# Design review: a nanobody against a DUF6318 family protein

The target is a DUF6318 family protein from Actinomyces bovis, possibly a single domain of it.

Target sequence: MDDNTPQGAAKSAQYFLKLYTYAFATGDTSQLAAMSDDECVFCNSVIGNVKQVHDPGGWADHWDFEIESTRYGKPENGEDYLIIEFTLTNPGTLLYQADGTSKQTDAEANQTLRISLAYASGRWTVRGGGNVK

Starting nanobody (numbered sequentially, not by an antibody scheme): QVQLVETGGGLVQPGGSLKLSCAASGSISSFYAVGWYRQAPGKQRELVATMRSSGTTYSEDSVKGRFTISRDNAKNTVYLQMNSLKPEDTAVYYCNALSLRFGFESYWGQGTQVTVSS

Modelled complex:
């Protein structure tokens, strides 16, 4: 994943997805943050969303996104980062709350997620992202 | 898809008060949580306060006792009452709605500037 190639970027984006679900399960956002640009709005929103779940005493069961396909692209504005676009199946998870209740999140097919990455200092850093309709 | 619009920001002296509003284009009671974040220049966006659909609230330690999150479901509006404002509270304040869908997708407003200065 540290190769300066589209394949390296794609593997880095896959690892980001693992850190994403890990953060919601554990509350530990440190590895996701270490892979993220400080100005990444998407990355910072994920960290904040994990805190919204965990700080009051909740957590999610471990789950994984299922990657159905991966596409590579460049930004329309000619900037020097790569866009990785995943088509995902999200099987859902159980969300536990501090009051002892749980809630099943819905399974979602055909979720499209874009992740933008820049290569610097021998690694890929996430610059942005978001779900696409 | 929900649109969120913040209002109520401005310039205020230390010790002053402001009340922020966040108007939603859809039902806010359908989200897992609604909340307020802030981002100062050169800093990361940070959670300030959150309220679950159940009414349970949480606030960051730096604002506890000074900021109160509330909501009006009939108006689809979330509020942040900010009292005893300090220069360190200067930031762009963002409304957020957190969904359980698509791996905990969230929606953001465009932000409203709060400046605490003499």

All structures and binding effects here are computed estimates, untested by experiment.

## 1. A33V + R52L + F104Y + E105S

After A33V + R52L + F104Y + E105S, the binder is predicted to show a large loss in affinity relative to the starting design, which remains the incumbent. No reliable pose emerges. Originally, binder Ala33 grazes target Gln52, Arg52 hydrogen-bonds to target Gln97, and Glu105 touches target Asn131. Phe104 in CDR3 sits among target Phe24, Trp63 and Leu95, where a hydroxyl may be unwelcome, but no mutation is isolated.

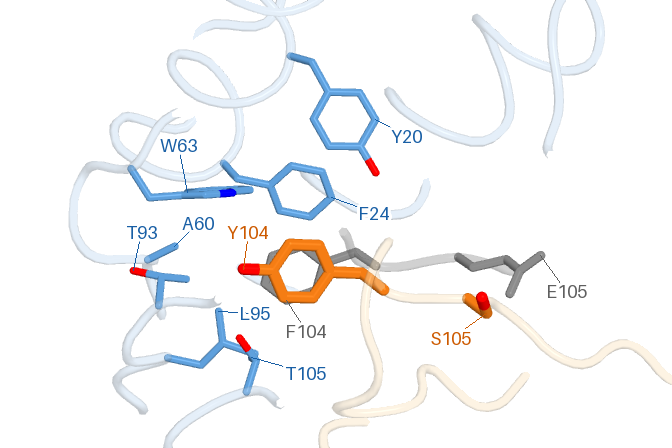
F104Y and E105S with target Phe24, Trp63 and Leu95; close-ups show old side chains gray, new ones orange and target residues blue. Only one of the repeated predictions is pictured each time, with dashes for its possible hydrogen bonds; the text follows the consensus of the predictions, so the two can differ.

## 2. F102G

With F102G, the modeled binder holds the target less firmly. This CDR3 residue loses its packing against target Glu108 and Gln111, and its backbone hydrogen bond moves from Gln111 to Asn90. Binder Glu105 also ends up near target Glu108, so charge repulsion may contribute in this background.

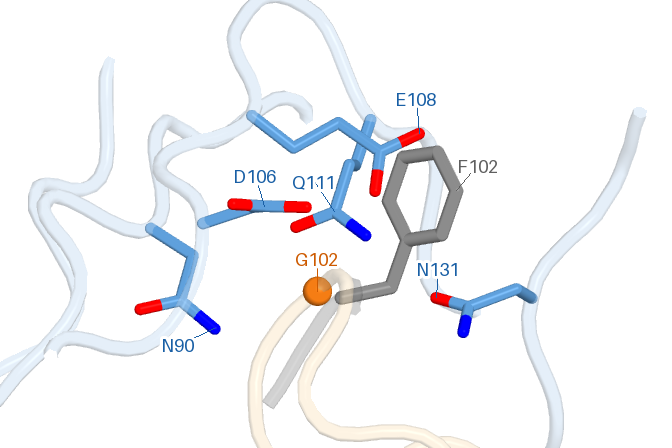
F102G with target Asn90, Glu108 and Gln111.

## 3. Y58N + R101H + E105Q

Following Y58N + R101H + E105Q, the predicted complex is much less stable. The mutations remove a CDR2 ring lying against target Asp55 and Pro56, a CDR3 arginine paired with target Glu108, and the charge beside target Asn131. Without a dependable pose, the cause stays open.

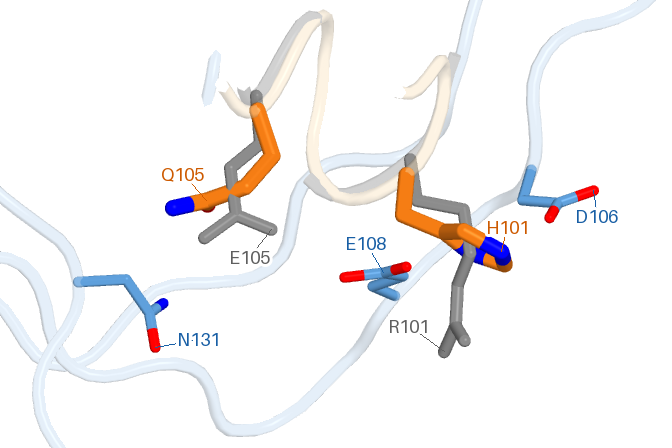
R101H and E105Q with target Asp106, Glu108 and Asn131.

## 4. F104V

F104V sends predicted binding sharply downward, leaving no trustworthy pose. The binder's phenylalanine contacts target Phe24, Ala60, Trp63, Thr93, Leu95 and Thr105. Valine is hydrophobic too, but probably too short to fill this pocket.

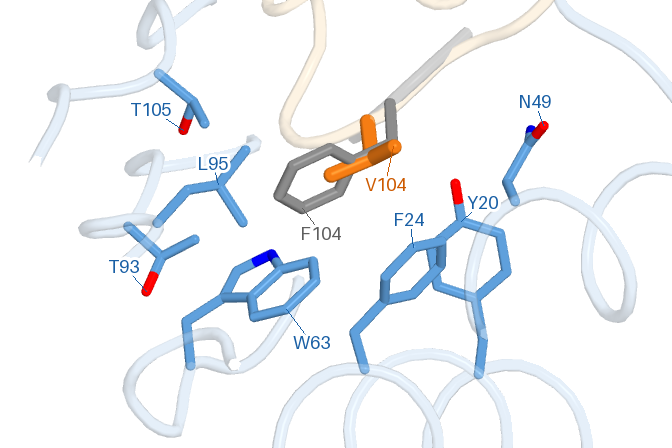
F104V with target Phe24, Trp63 and Leu95.

## 5. V34L

V34L, placed in the incumbent, shifts predicted binding favorably and is carried forward. Either side chain at this CDR1 position only grazes target Gln52, so contacts do not explain the gain. Better packing within the nanobody is one possibility.

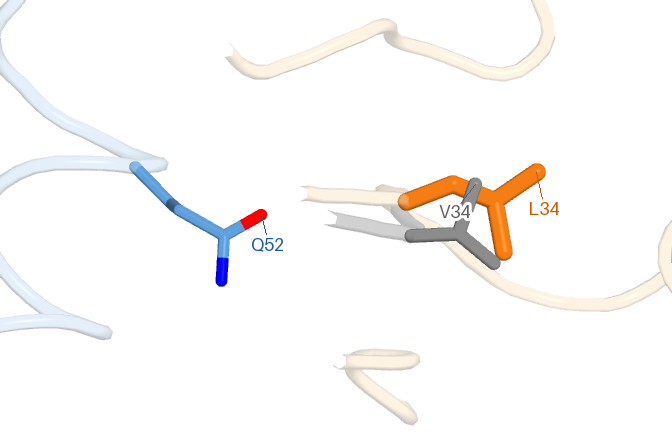
V34L with target Gln52.

## 6. R52F + R101L + F104Y + S106Y

With R52F + R101L + F104Y + S106Y, expected binding drops steeply, and the model finds no convincing pose. The binder gives up side chains that bond to target Val53 and Gln97 (Arg52), Glu108 (Arg101), and Ser45 and Asn49 (Ser106). Tyr104 again appears in a large loss, though never alone.

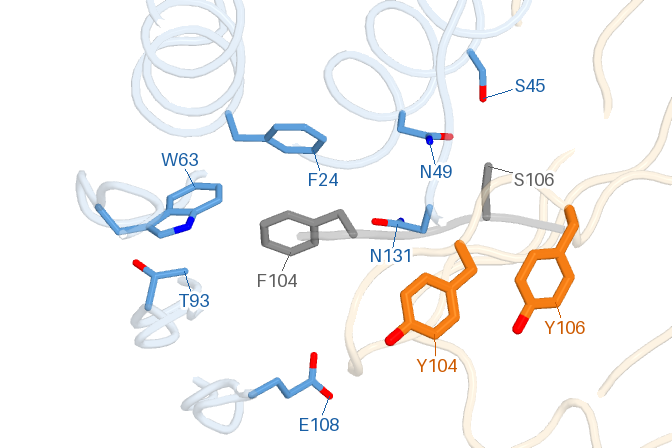
F104Y and S106Y, laid onto the earlier design's pose, with target Phe24, Ser45, Asn49 and Trp63.

## 7. R52Q + L98M + G103F

After R52Q + L98M + G103F, the binder is predicted to gain affinity, and this candidate becomes the incumbent. In CDR3, Phe103 keeps glycine's backbone bond to target Tyr20 and adds packing against Phe65, Leu88, Gln111, Leu113 and Asn131. Binder Gln52 keeps arginine's bond to the target's Val53 backbone and also reaches the backbones of target Gln52 and Ala98. Binder Met98 trades contact with target Gln52 for Val53. Covering a largely hydrophobic patch plausibly helps, but the three mutations share the credit.

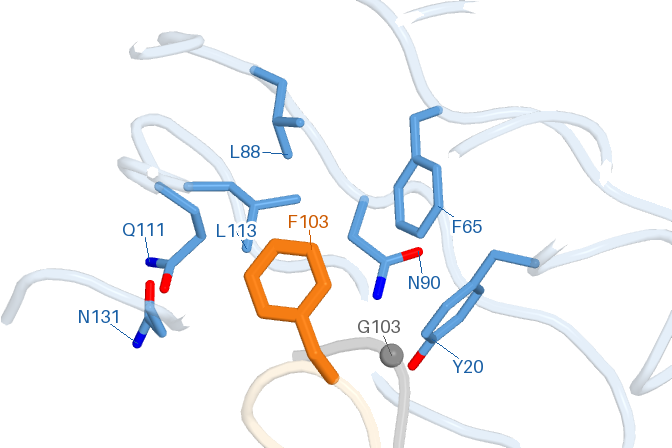
G103F with target Tyr20, Phe65, Leu88 and Leu113.

## 8. L34Q + Q52V + Y58F + R101H

With L34Q + Q52V + Y58F + R101H, the modeled grip is much weaker. Binder Val52 still touches target Pro56 and Gln97 but cannot make glutamine's hydrogen bonds, and His101 loses the salt bridge to target Glu108. Phe58 preserves tyrosine's packing, while Gln34, like leucine, scarcely reaches the target. The missing polar bonds may explain the loss.

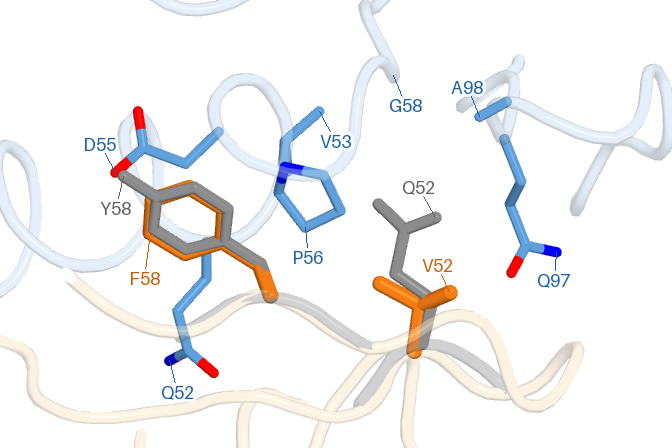
Q52V and Y58F with target Val53, Asp55, Pro56 and Gln97.

## 9. Y32F

Following Y32F, the predicted complex is about equally stable, and the incumbent stays. The CDR1 ring still lies against target Val53, Leu95 and Gln97. The hydroxyl's bond to the target's Tyr96 backbone disappears, apparently at little net cost.

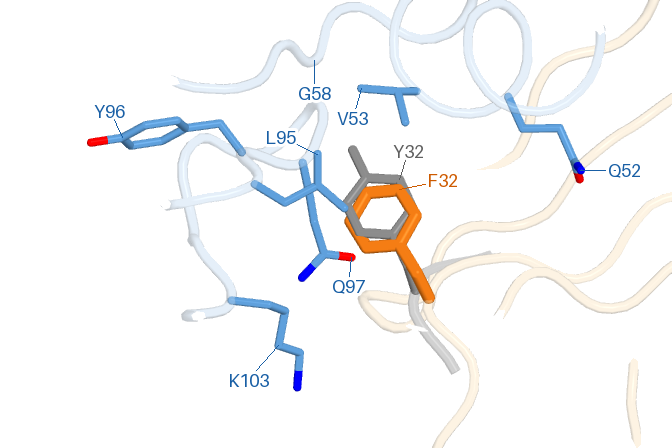
Y32F with target Val53, Leu95, Tyr96 and Gln97.

## 10. S53T + R101T + F102L + S106L

For S53T + R101T + F102L + S106L, the predicted direction is steeply downward. Binder Thr53 loses a backbone bond to target Gln97, Thr101 and Leu102 lose the salt bridge and backbone bond to target Glu108, and Leu106 replaces a hydrogen bond to target Asn49 with packing. Binder Gln52 also loses bonds, suggesting that disruption spreads through CDR2.

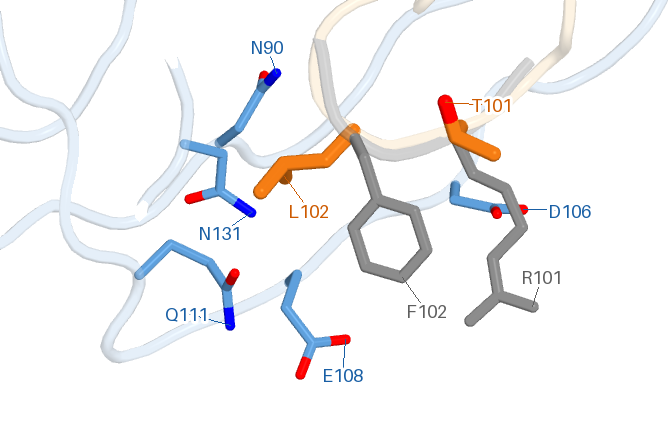
F102L and R101T with target Asp106, Glu108 and Gln111.

## 11. Y32F + R101S + F102G + S106Q

Placed in the incumbent, Y32F + R101S + F102G + S106Q shifts computed binding favorably, and all four mutations are carried forward. Binder Gln106 keeps serine's bond to target Asn49, adds one to the Ser45 backbone, and packs against both helix residues. Binder Phe32 now reaches target Lys103. Ser101 and Gly102 surrender their Glu108 interactions, while the CDR3 backbone bonds to target Asn90 and Asp106. F102G alone was unfavorable in an earlier background, so context appears to matter.

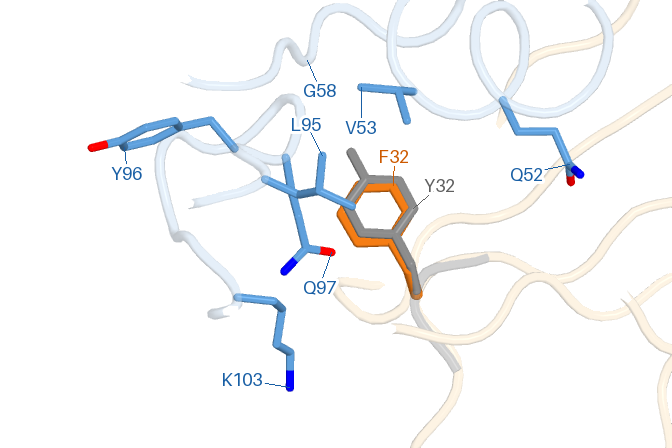
Y32F with target Val53, Leu95, Gln97 and Lys103.

## 12. F32Y + S101K + Q106S

What happens to predicted binding with F32Y + S101K + Q106S is that it goes down. Binder Tyr32 regains the target's Tyr96 backbone but leaves Lys103, and Lys101, like serine, hardly engages the target. Ser106 keeps only the bond to target Asn49. Since the swap at position 32 was neutral earlier, losing Gln106 is a reasonable suspect.

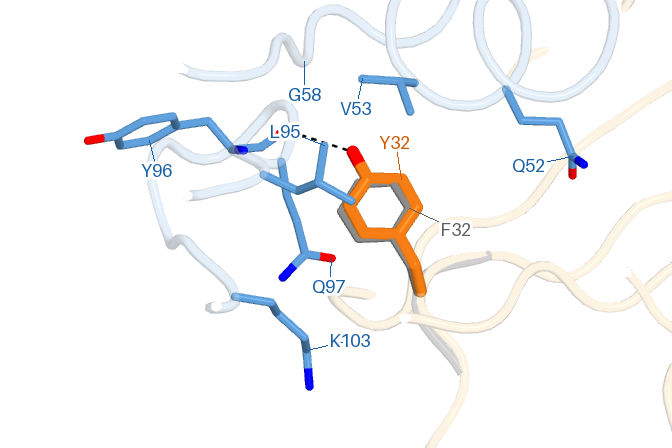
F32Y with target Leu95, Tyr96 and Lys103.

## 13. Q106Y

After Q106Y, the binder is expected to lose much of its affinity. Tyrosine packs against target Phe42, Ser45, Val46 and Asn49 and bonds to Tyr20, but forfeits glutamine's hydrogen bonds to Ser45 and Asn49. This helix seems to reward a polar partner over added bulk, though the contacts hardly account for so large a drop.

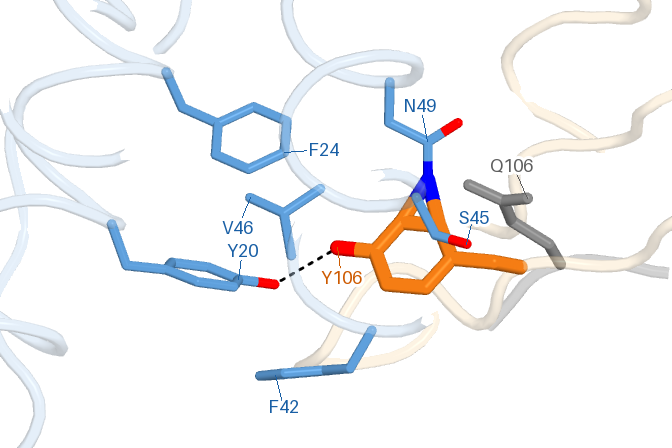
Q106Y with target Tyr20, Phe42, Ser45 and Asn49.

## 14. S53P + S101L + F103P

With S53P + S101L + F103P, the binder is predicted to hold far less firmly and has no credible pose. Proline lacks the hydroxyl and backbone NH available to binder Ser53 for bonding with target Gln97. At 103, it removes the ring covering target Phe65, Leu88 and Leu113. Either proline could distort its loop, whereas Ser101 had little contact to lose.

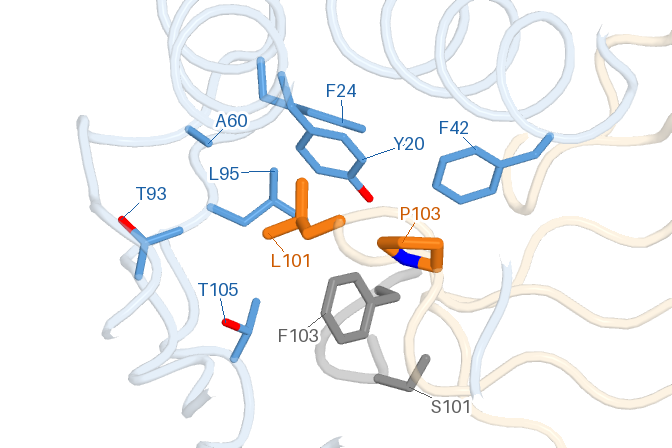
F103P and S101L with target Tyr20, Phe24 and Leu95.

## 15. S53L + M98R + E105K + Q106S

Following S53L + M98R + E105K + Q106S, the computed complex is much less stable, with no well-defined pose. Binder Glu105 pairs with target Lys133 in the incumbent, so lysine might be repelled. Arg98 brings charge to a site beside target Val53, while Leu53 and Ser106 remove side chains bonded to target Gln97 and Ser45. Any could contribute.

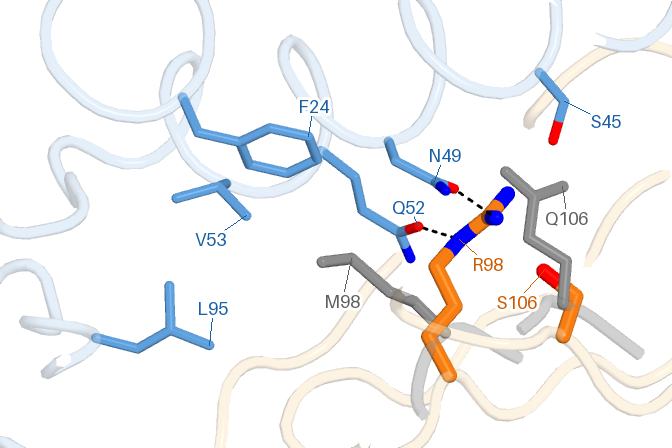
M98R and Q106S with target Ser45, Asn49 and Val53.

## 16. G102V

G102V moves predicted binding in no clear direction and is not adopted. Valine retains the backbone bond to target Asn90 and adds packing against Asn90, Asp106, Ala107, Glu108 and Gln111. This mostly polar surface may offer little reward for a small hydrophobic group.

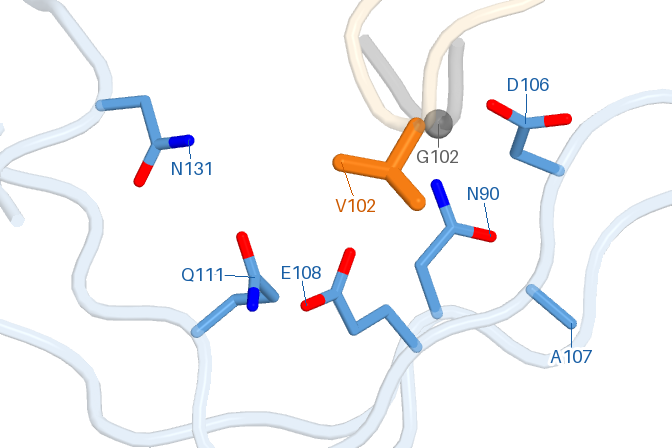
G102V with target Asn90, Asp106, Glu108 and Gln111.

## 17. S54D + M98L + S101K + Q106S

Introduced into the incumbent, S54D + M98L + S101K + Q106S shifts modeled binding very unfavorably. In CDR2, Asp54 swaps serine's side-chain bond to target Gln97 for one to the Asp99 backbone, bringing two negative charges together. Binder Leu98 loses target Val53, Ser106 loses target Ser45, and Lys101 again finds no salt bridge. Repulsion may compound these losses.

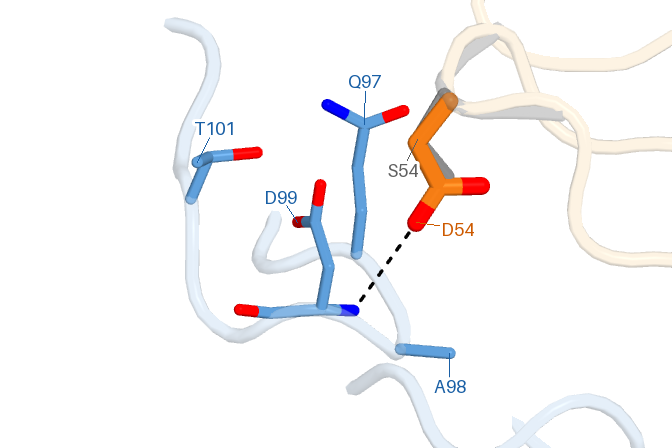
S54D with target Gln97, Ala98 and Asp99.

## 18. L34G + S53T + F104E

With L34G + S53T + F104E, predicted binding falls sharply. Binder Glu104 bonds to target Tyr20 and keeps the backbone bond to Asn49, but abandons the packing against Phe24, Trp63 and Leu95. A carboxylate probably suits this hydrophobic pocket poorly. Binder Thr53 preserves its bonds to target Gln97, while Gly34 may loosen the nanobody's own packing.

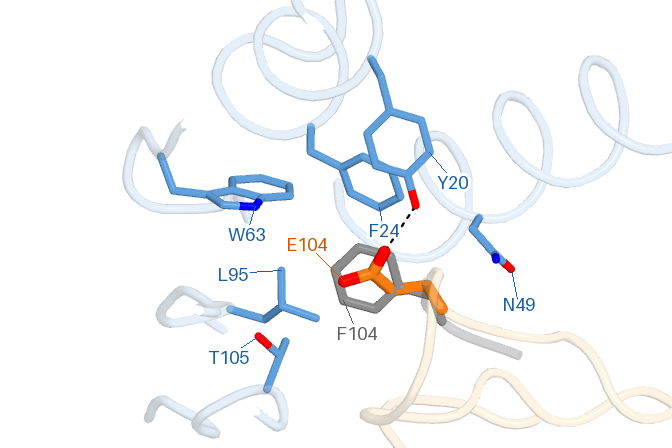
F104E with target Tyr20, Phe24, Trp63 and Leu95.

## The resulting design and what the target favors

Candidate 11 is the best overall, with a confidently modeled interface and far stronger predicted binding than the start. It carries Y32F + V34L + R52Q + L98M + R101S + F102G + G103F + S106Q.

Its sequence: QVQLVETGGGLVQPGGSLKLSCAASGSISSFFALGWYRQAPGKQRELVATMQSSGTTYSEDSVKGRFTISRDNAKNTVYLQMNSLKPEDTAVYYCNAMSLSGFFEQYWGQGTQVTVSS

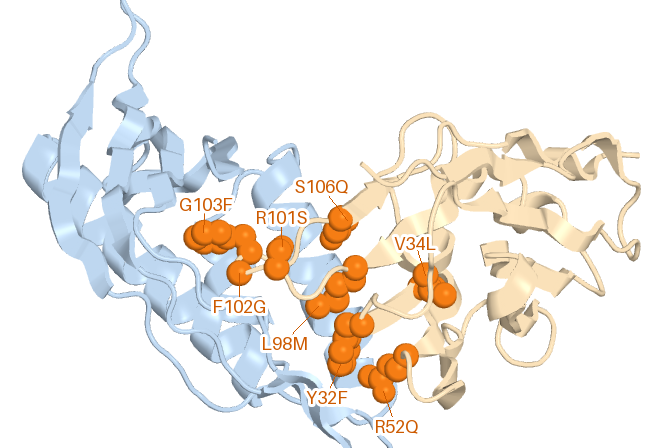
The final complex, with the target pale blue, the binder pale orange and side chains that differ from the start as orange spheres.

The predictions favor two aromatic anchors in CDR3: Phe104 against target Tyr20, Phe24, Trp63 and Leu95, and Phe103 against target Phe65, Leu88 and Leu113. The evidence is more direct for Phe104, since Phe103 only changes alongside other mutations.

Around these anchors, the models favor neutral hydrogen-bonding side chains: binder Gln106 on the target's Ser45 and Asn49, Gln52 against target backbone, and Ser53 and Ser54 beside target Gln97. Leucine is preferred to valine at binder position 34, and either phenylalanine or tyrosine serves at 32. The best design also keeps binder Met98 against target Val53, Glu105 paired with target Lys133, and framework Tyr37 bonded to target Gln52. It needs no salt bridge at 101 and accepts glycine or valine at 102.

The predictions argue most clearly against shrinking Phe104 or placing tyrosine at 106. Combined mutations also suggest avoiding charge at 98 or 104, proline at 53 or 103, an acid near target Asp99 and a base near target Lys133. Extra contacts alone do not ensure better predicted binding.